Interviewer: An arginine in one of the target's loops meets the starting binder in a salt bridge. The target is an RHS repeat protein from Pseudomonadota, possibly a single domain of it, and the binder is a nanobody, numbered sequentially rather than by an antibody scheme.

Target: MDDKYSYDDYYLSYSGARLPLNMVNRLTAEDIHNRNTFFGVNRDEDGRIVLIHKRVYGAIELSHSYSYDAAGRLAGAEIIGADEDGRRLEFGSDGSIISDEEFEPDG

Starting nanobody: QVQLVESGGGLVQTGDSLRLSCAASGRTSSLILLGWFRQAPGKERELVAAINLLASDTYYADFAKGRFTISRDNAKNMLYLRMSSLKPEDTAVYYCAASNMANGDYEPSDFNYWGQGTQVTVSS

Predicted structure:
Amino acid sequence: MDDKYSYDDYYLSYSGARLPLNMVNRLTAEDIHNRNTFFGVNRDEDGRIVLIHKRVYGAIELSHSYSYDAAGRLAGAEIIGADEDGRRLEFGSDGSIISDEEFEPDG
Amino acid sequence: QVQLVESGGGLVQTGDSLRLSCAASGRTSSLILLGWFRQAPGKERELVAAINLLASDTYYADFAKGRFTISRDNAKNMLYLRMSSLKPEDTAVYYCAASNMANGDYEPSDFNYWGQGTQVTVSS
């Protein structure tokens, strides 16, 4: 894979409907060598997921970027789908979405 | 906040097809899950199919795979369920559901907006 992204962890899939996505079926870096589809994940120093990419034939078909508040709760997400429309979300302490704005992703 | 209204239910025969529609109104831009559930008499409400808007993905219950298709018309705020090869065991009230909560799965408790339901009855 010859692009500008490097991932901390790799997964085959996710389960459920929560955010951050519940990543399942962990792959090694060697496992992705001949795969067409996988999820690449980056984490902060506390081990929390900050980036998820769904890679399909080398393309990024889904991107989630996450931010957290001081208590470690999910506070925000930026989501870009295959159609390149972006959603910027903010979350309340109960997990509800309190802000949801469209944006145009750079690049 | 969000109102959901189902239509398209009715009485059909085994082997028929039917398309259910769900019109959404209100603050629909914040929704992240859209789904269809069903409830037969004396049974618990169960998922039929869902769209996870944040993962750009769909999910189907095992009984629905290959027979039912969930789809969405975003411009019209419509959610659809096309059901084919209907069987008597598909007889149920079908509910449109939606969620703006990012902390659940595909259980009924994970959806915070519900329609009133539309009856589908499949005769043998």

What surrounds that arginine?

Designer: It is Arg18, in a loop with Gly16, Ala17 and Leu19. Nearby are a second loop, Asp94 to Ile97, and strands carrying Tyr14, His64 and Leu89. Every structure and binding change here is a computer prediction, not a measurement.

Interviewer: What does Y106L in CDR3 do?

Designer: Predicted affinity falls sharply. Tyr106 lies against the target's Gly16 and Ala17, and with leucine no reliable pose emerges. A flat ring probably covers that exposed backbone better than a branched chain.

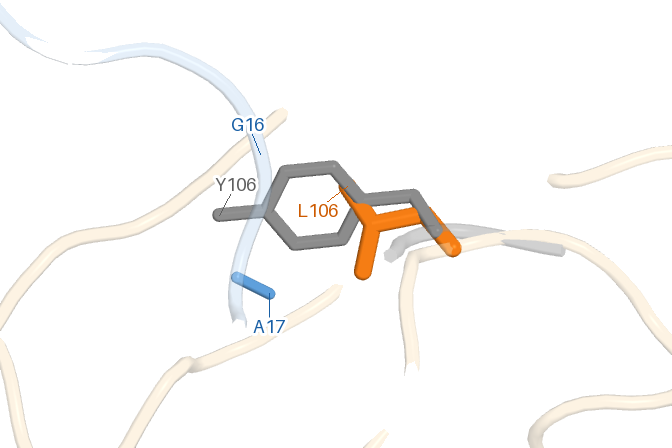
Y106L beside target Gly16 and Ala17, with the old side chain gray, the new one orange and target residues blue. Here and below, any dashes link polar atoms that lie close in one sampled model; the description keeps to bonds found in a majority of the models.

Interviewer: And I32L in CDR1?

Designer: Predicted affinity holds about level. Either isomer rests on the target's Ile97, although some contacts elsewhere drop away, including a backbone hydrogen bond to its Arg18.

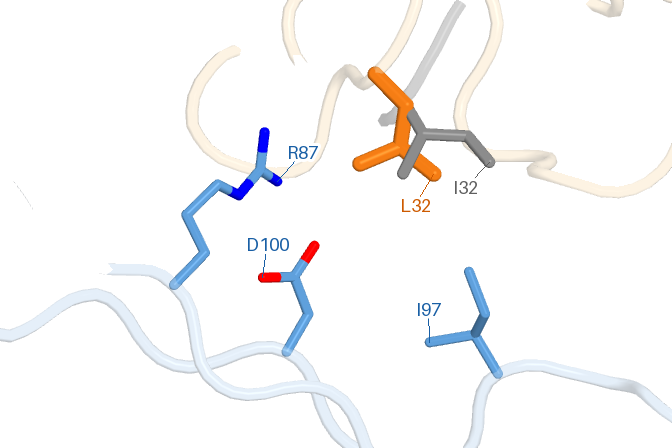
I32L with target Arg87, Ile97 and Asp100.

Interviewer: What about L33N with D57L?

Designer: The pair is computed to be strongly unfavorable. In the baseline, our best design so far, Leu33 touches the target's Ala17 and Asp57 hydrogen-bonds to its Tyr14. Both replacements reverse polarity, and either could explain why the pose becomes uncertain.

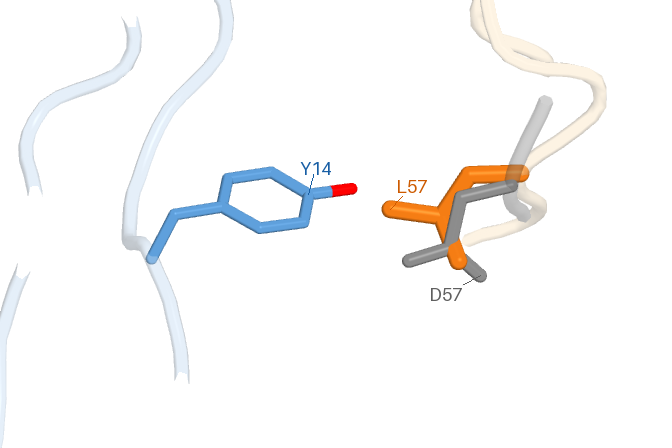
D57L laid onto the baseline pose, near target Tyr14.

Interviewer: How does Y106F compare?

Designer: It is predicted to bind about as well, so the baseline stays. Phenylalanine still covers the target's Gly16 and Ala17. Given the leucine result, the ring seems to matter more than the hydroxyl.

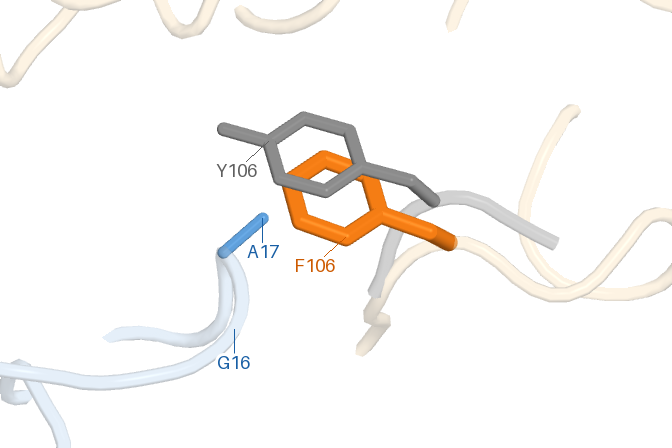
Y106F with target Gly16 and Ala17.

Interviewer: Take S29T together with L53D.

Designer: That design is predicted to bind far worse. Both original residues only graze the target, near Arg87, yet the variant has no dependable pose. Such light contacts don't explain the loss.

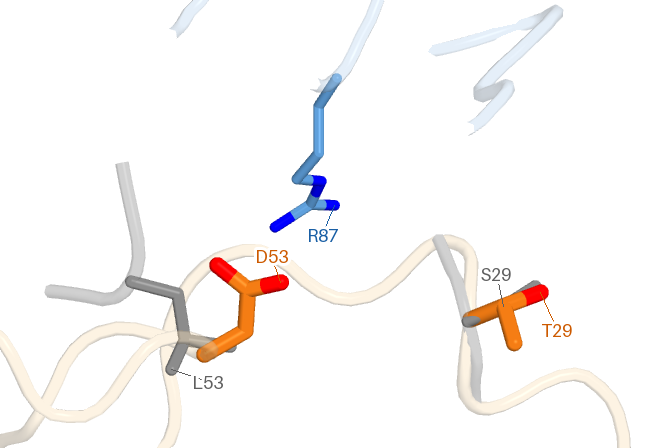
S29T and L53D laid onto the baseline pose, near target Arg87.

Interviewer: And S30W with S56N?

Designer: The computed effect is neutral. Where Ser30 hardly reaches the target, tryptophan lies along its Ile98, Ser99 and Asp100 and hydrogen-bonds to the Asp100 backbone. Position 56 stays peripheral. Added contact need not mean added affinity.

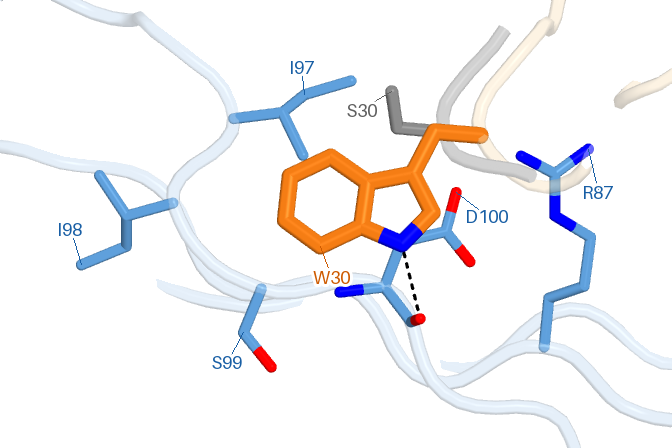
S30W with target Ile97, Ile98, Ser99 and Asp100.

Interviewer: What happens with N52K in CDR2?

Designer: Predicted affinity rises, and this becomes the baseline. Asn52 only skims the target's Gly16 and Ala17. Lysine lies against its Tyr14 and Ala17 and hydrogen-bonds to Tyr14 and the Gly16 backbone. Its length plausibly brings the amine to partners that asparagine cannot reach. The binder's Asp105 and Tyr106 also gain hydrogen bonds to that loop's backbone.

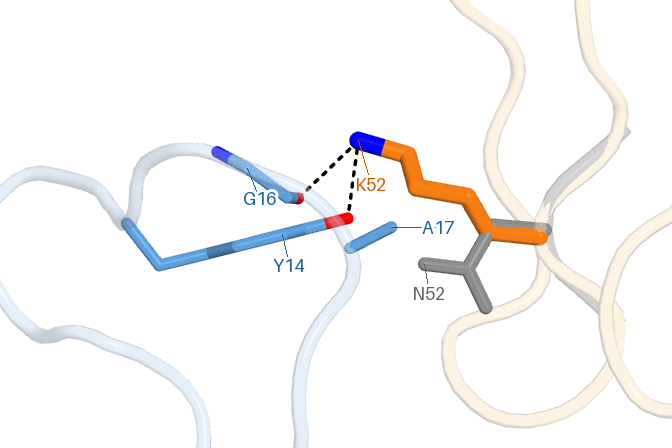
N52K with target Tyr14, Gly16 and Ala17.

Interviewer: Suppose K52N is combined with M101N.

Designer: Predicted binding is essentially unchanged, and the baseline stands. Reverting position 52 gives up the lysine's hydrogen bonds. In CDR3, Met101 lies along the target's Asp94 to Ser96, whereas asparagine touches Gly95 and hydrogen-bonds to the Asp94 backbone. A loss and a gain may be cancelling.

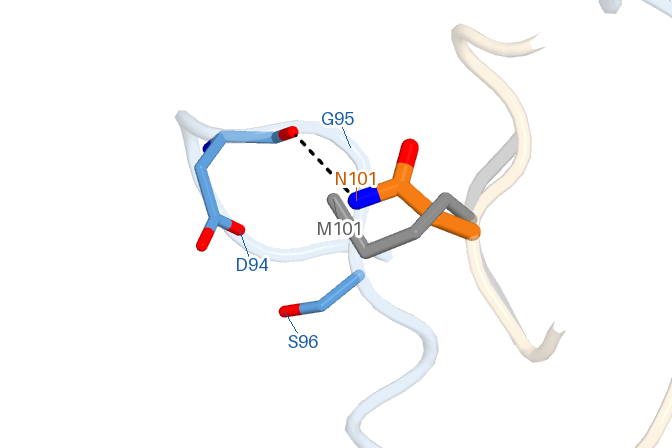
M101N with target Asp94, Gly95 and Ser96.

Interviewer: How do N100F and N103T fare?

Designer: Together they are predicted to impair binding severely. The binder's Asn100 pairs backbone to backbone with the target's Ile97, and Asn103 hydrogen-bonds to its Asp94 backbone. No convincing pose remains, perhaps because a bulky ring or a branched threonine disturbs the shape of CDR3.

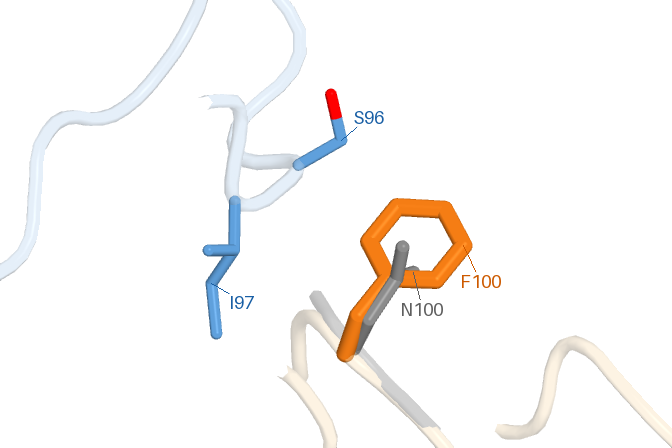
N100F laid onto the baseline pose, near target Ser96 and Ile97.

Interviewer: What about D105H?

Designer: Predicted affinity falls steeply. Asp105 makes the salt bridge with the target's Arg18 and hydrogen-bonds to the backbone of Ala17 and Arg18. Histidine is larger and lacks the negative charge, which probably explains the lack of a settled pose.

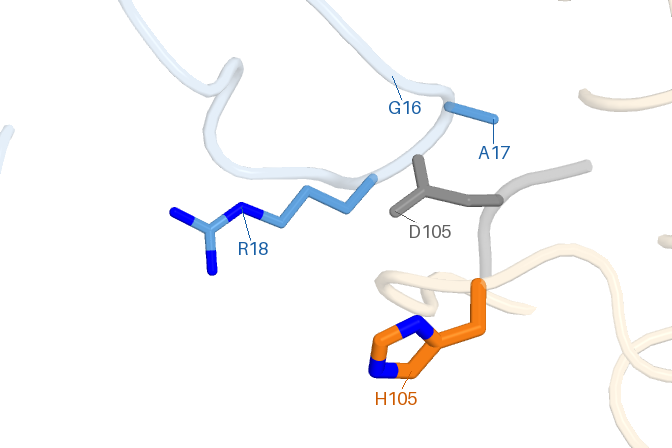
D105H with target Gly16, Ala17 and Arg18.

Interviewer: And A55K in CDR2?

Designer: It is computed to be highly unfavorable. Ala55 sits just at the edge of the target's Tyr14, Leu62 and His64, and lysine leaves the pose unresolved. A long, charged chain probably fits poorly in that largely nonpolar recess.

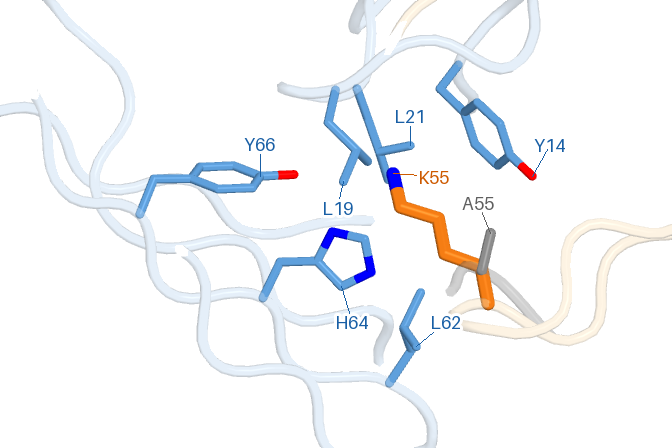
A55K laid onto the baseline pose, near target Tyr14, Leu21, Leu62 and His64.

Interviewer: Back in CDR3, what does A102E do?

Designer: It is predicted to bind worse. Ala102 nestles against the target's Leu19 and Phe91 while its backbone bonds to Leu19 and Gly95. With glutamate the binder shifts, that backbone pairs with Ala17 instead, and Lys52 loses its bond to the target's Tyr14. The site seems too tight and greasy for a carboxylate.

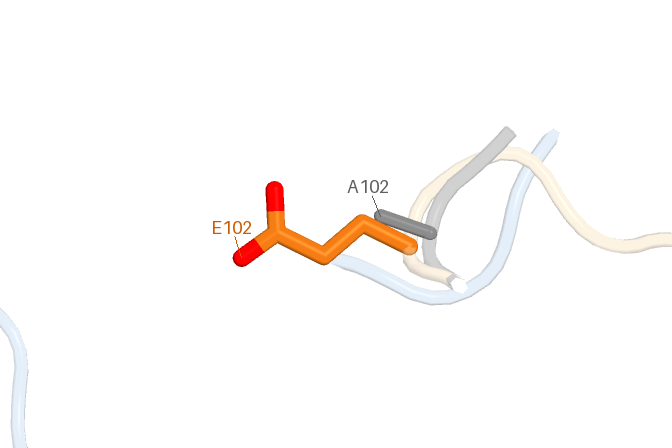
A102E with the old binder laid onto the new pose, and no target residue close enough to draw.

Interviewer: And L54E in CDR2?

Designer: A large fall in affinity is predicted. Leu54 contacts the target's Leu19, Ile79, Arg87 and Leu89, with a backbone hydrogen bond to His64. The variant docks differently, its glutamate meeting the target's Thr37 and Phe39 and forming a salt bridge with Lys54. The original hydrophobic patch presumably disfavors the charge.

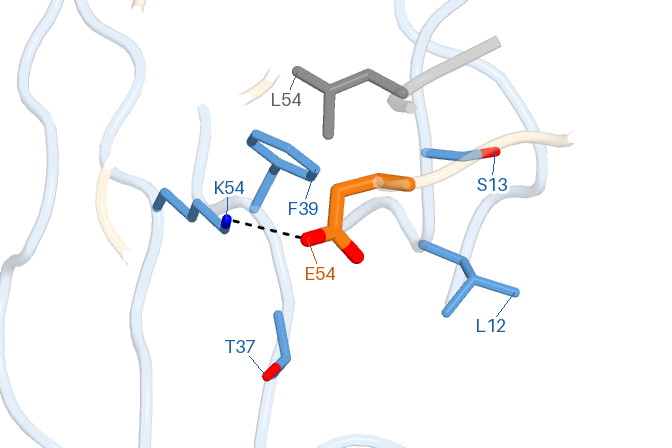
L54E with the old binder laid onto the new pose, near target Thr37, Phe39 and Lys54.

Interviewer: What about L54I with A102V?

Designer: This design is predicted to bind much worse, with no trustworthy pose. Both positions face the target's Leu19, and both replacements stay hydrophobic but branch next to the backbone. That may crowd the interface, though I cannot say at which position.

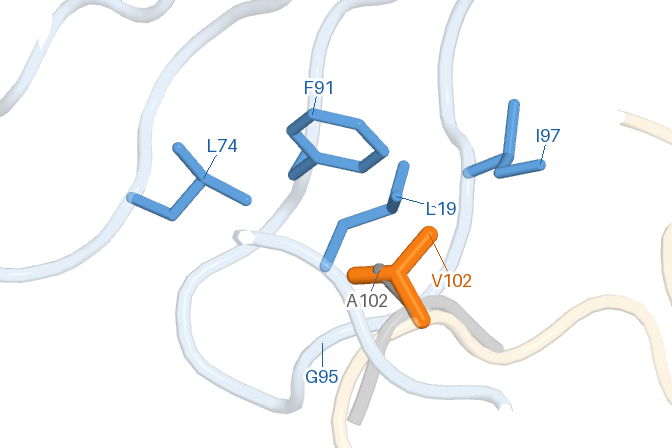
A102V with target Leu19, Phe91, Gly95 and Ile97.

Interviewer: What does M101N do alone?

Designer: It is predicted to improve binding, and it joins Lys52 in the baseline. Asparagine trades some of methionine's contact with the target's Asp94 to Ser96 for a hydrogen bond to the Asp94 backbone. A short amide seems to suit this polar turn, which supports the idea that K52N masks the gain in the earlier pair.

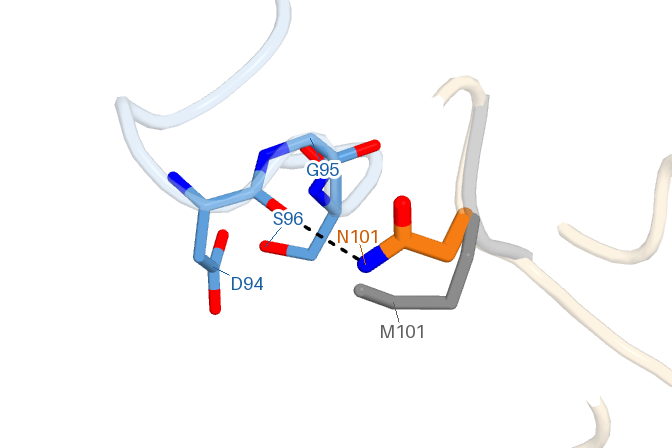
M101N with target Asp94, Gly95 and Ser96.

Interviewer: And L31F with A55V?

Designer: Predicted affinity barely moves, so neither is kept. Position 31 only brushes the target's Arg87 either way. Valine makes fuller contact than alanine, reaching the target's Tyr14, Leu21 and Leu62, but the pair shows no net benefit.

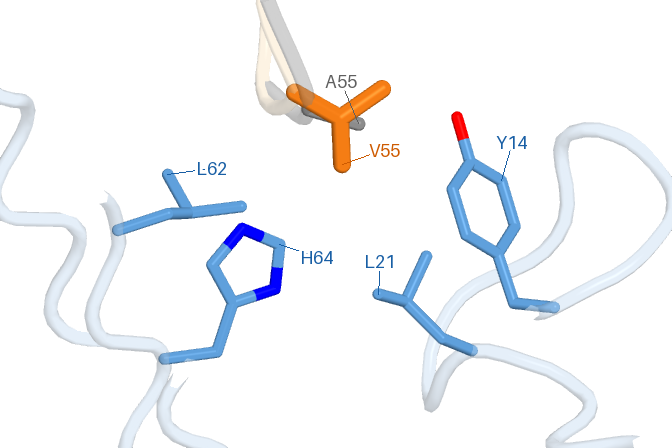
A55V with target Tyr14, Leu21, Leu62 and His64.

Interviewer: How about S29E with L54R?

Designer: They are computed to be very unfavorable. In this baseline, Ser29 makes a backbone hydrogen bond to the target's Arg87 and Leu54 touches its Leu89. The variant has no credible pose. Another charge at 54 is a plausible cause, but S29E may contribute.

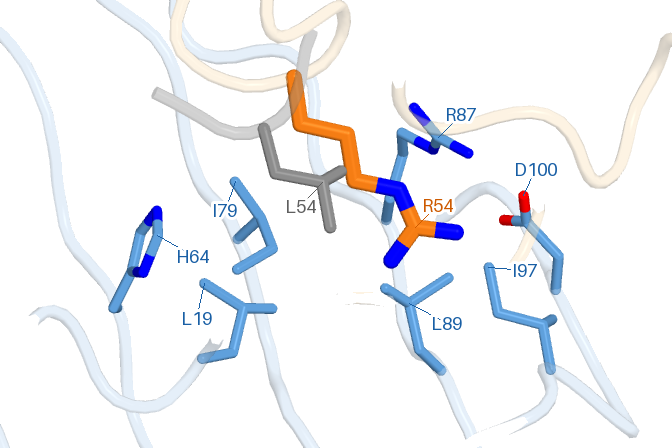
L54R laid onto the baseline pose, near target Leu19, His64, Ile79, Arg87 and Leu89.

Interviewer: And S30D with I32D?

Designer: Predicted affinity falls a long way. The binder adopts another pose, where Asp30 has no lasting contact and Asp32 meets the target's Ala17 instead of Ile97. Losing the hydrophobic partner for Ile97 may be responsible, as may adding negative charge near the target's Asp100.

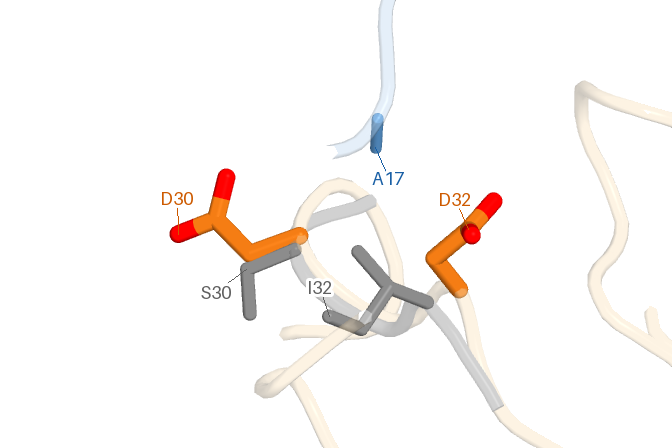
I32D and S30D with the old binder laid onto the new pose, near target Ala17.

Interviewer: What about L54A with A55V?

Designer: The pair is predicted to bind better and becomes the baseline. Ala54 keeps the backbone bond to the target's His64 and touches Leu19 instead of Leu89, while Val55 settles against its Tyr14, Leu21 and Leu62. The binder's Leu31 gains a backbone bond to the target's Arg87. Shrinking one residue may help its larger neighbor fit, but neither replacement is tested alone.

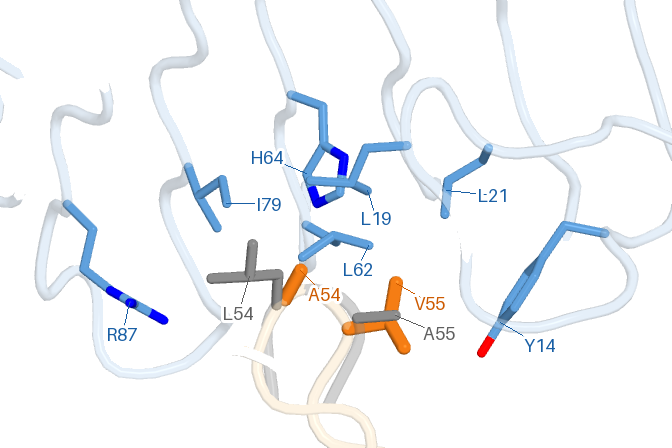
L54A and A55V with target Tyr14, Leu19, Leu21, Leu62 and His64.

Interviewer: Which design is best overall?

Designer: That last one, carrying N52K, L54A, A55V and M101N. It is predicted to bind far better than the start, with a confidently modelled interface.

Final nanobody: QVQLVESGGGLVQTGDSLRLSCAASGRTSSLILLGWFRQAPGKERELVAAIKLAVSDTYYADFAKGRFTISRDNAKNMLYLRMSSLKPEDTAVYYCAASNNANGDYEPSDFNYWGQGTQVTVSS

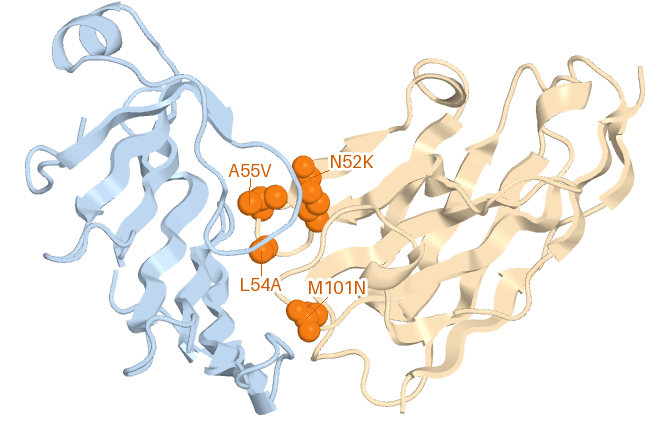
The final complex, with the target pale blue, the binder pale orange and side chains that differ from the start as orange spheres.

Interviewer: So what does this target want from a binder?

Designer: The predictions favor a CDR3 that hydrogen-bonds to the backbone of both target loops. That means asparagine at binder position 101, alanine at 102, aspartate at 105 beside the target's Arg18, and an aromatic ring at 106. Asn100 and Asn103 are best retained, though they are only replaced together.

In CDR2 they favor lysine at 52, reaching the target's Tyr14 and Gly16, and compact nonpolar residues at 54 and 55, ideally alanine with valine among those tried. In CDR1, isoleucine or leucine at 32 covers the target's Ile97.

They disfavor charge at binder positions 54, 55 and 102, and losing either the carboxylate at 105 or the ring at 106. Extra bulk at the rim, around 30 and 31, brings no predicted gain in the pairs tested.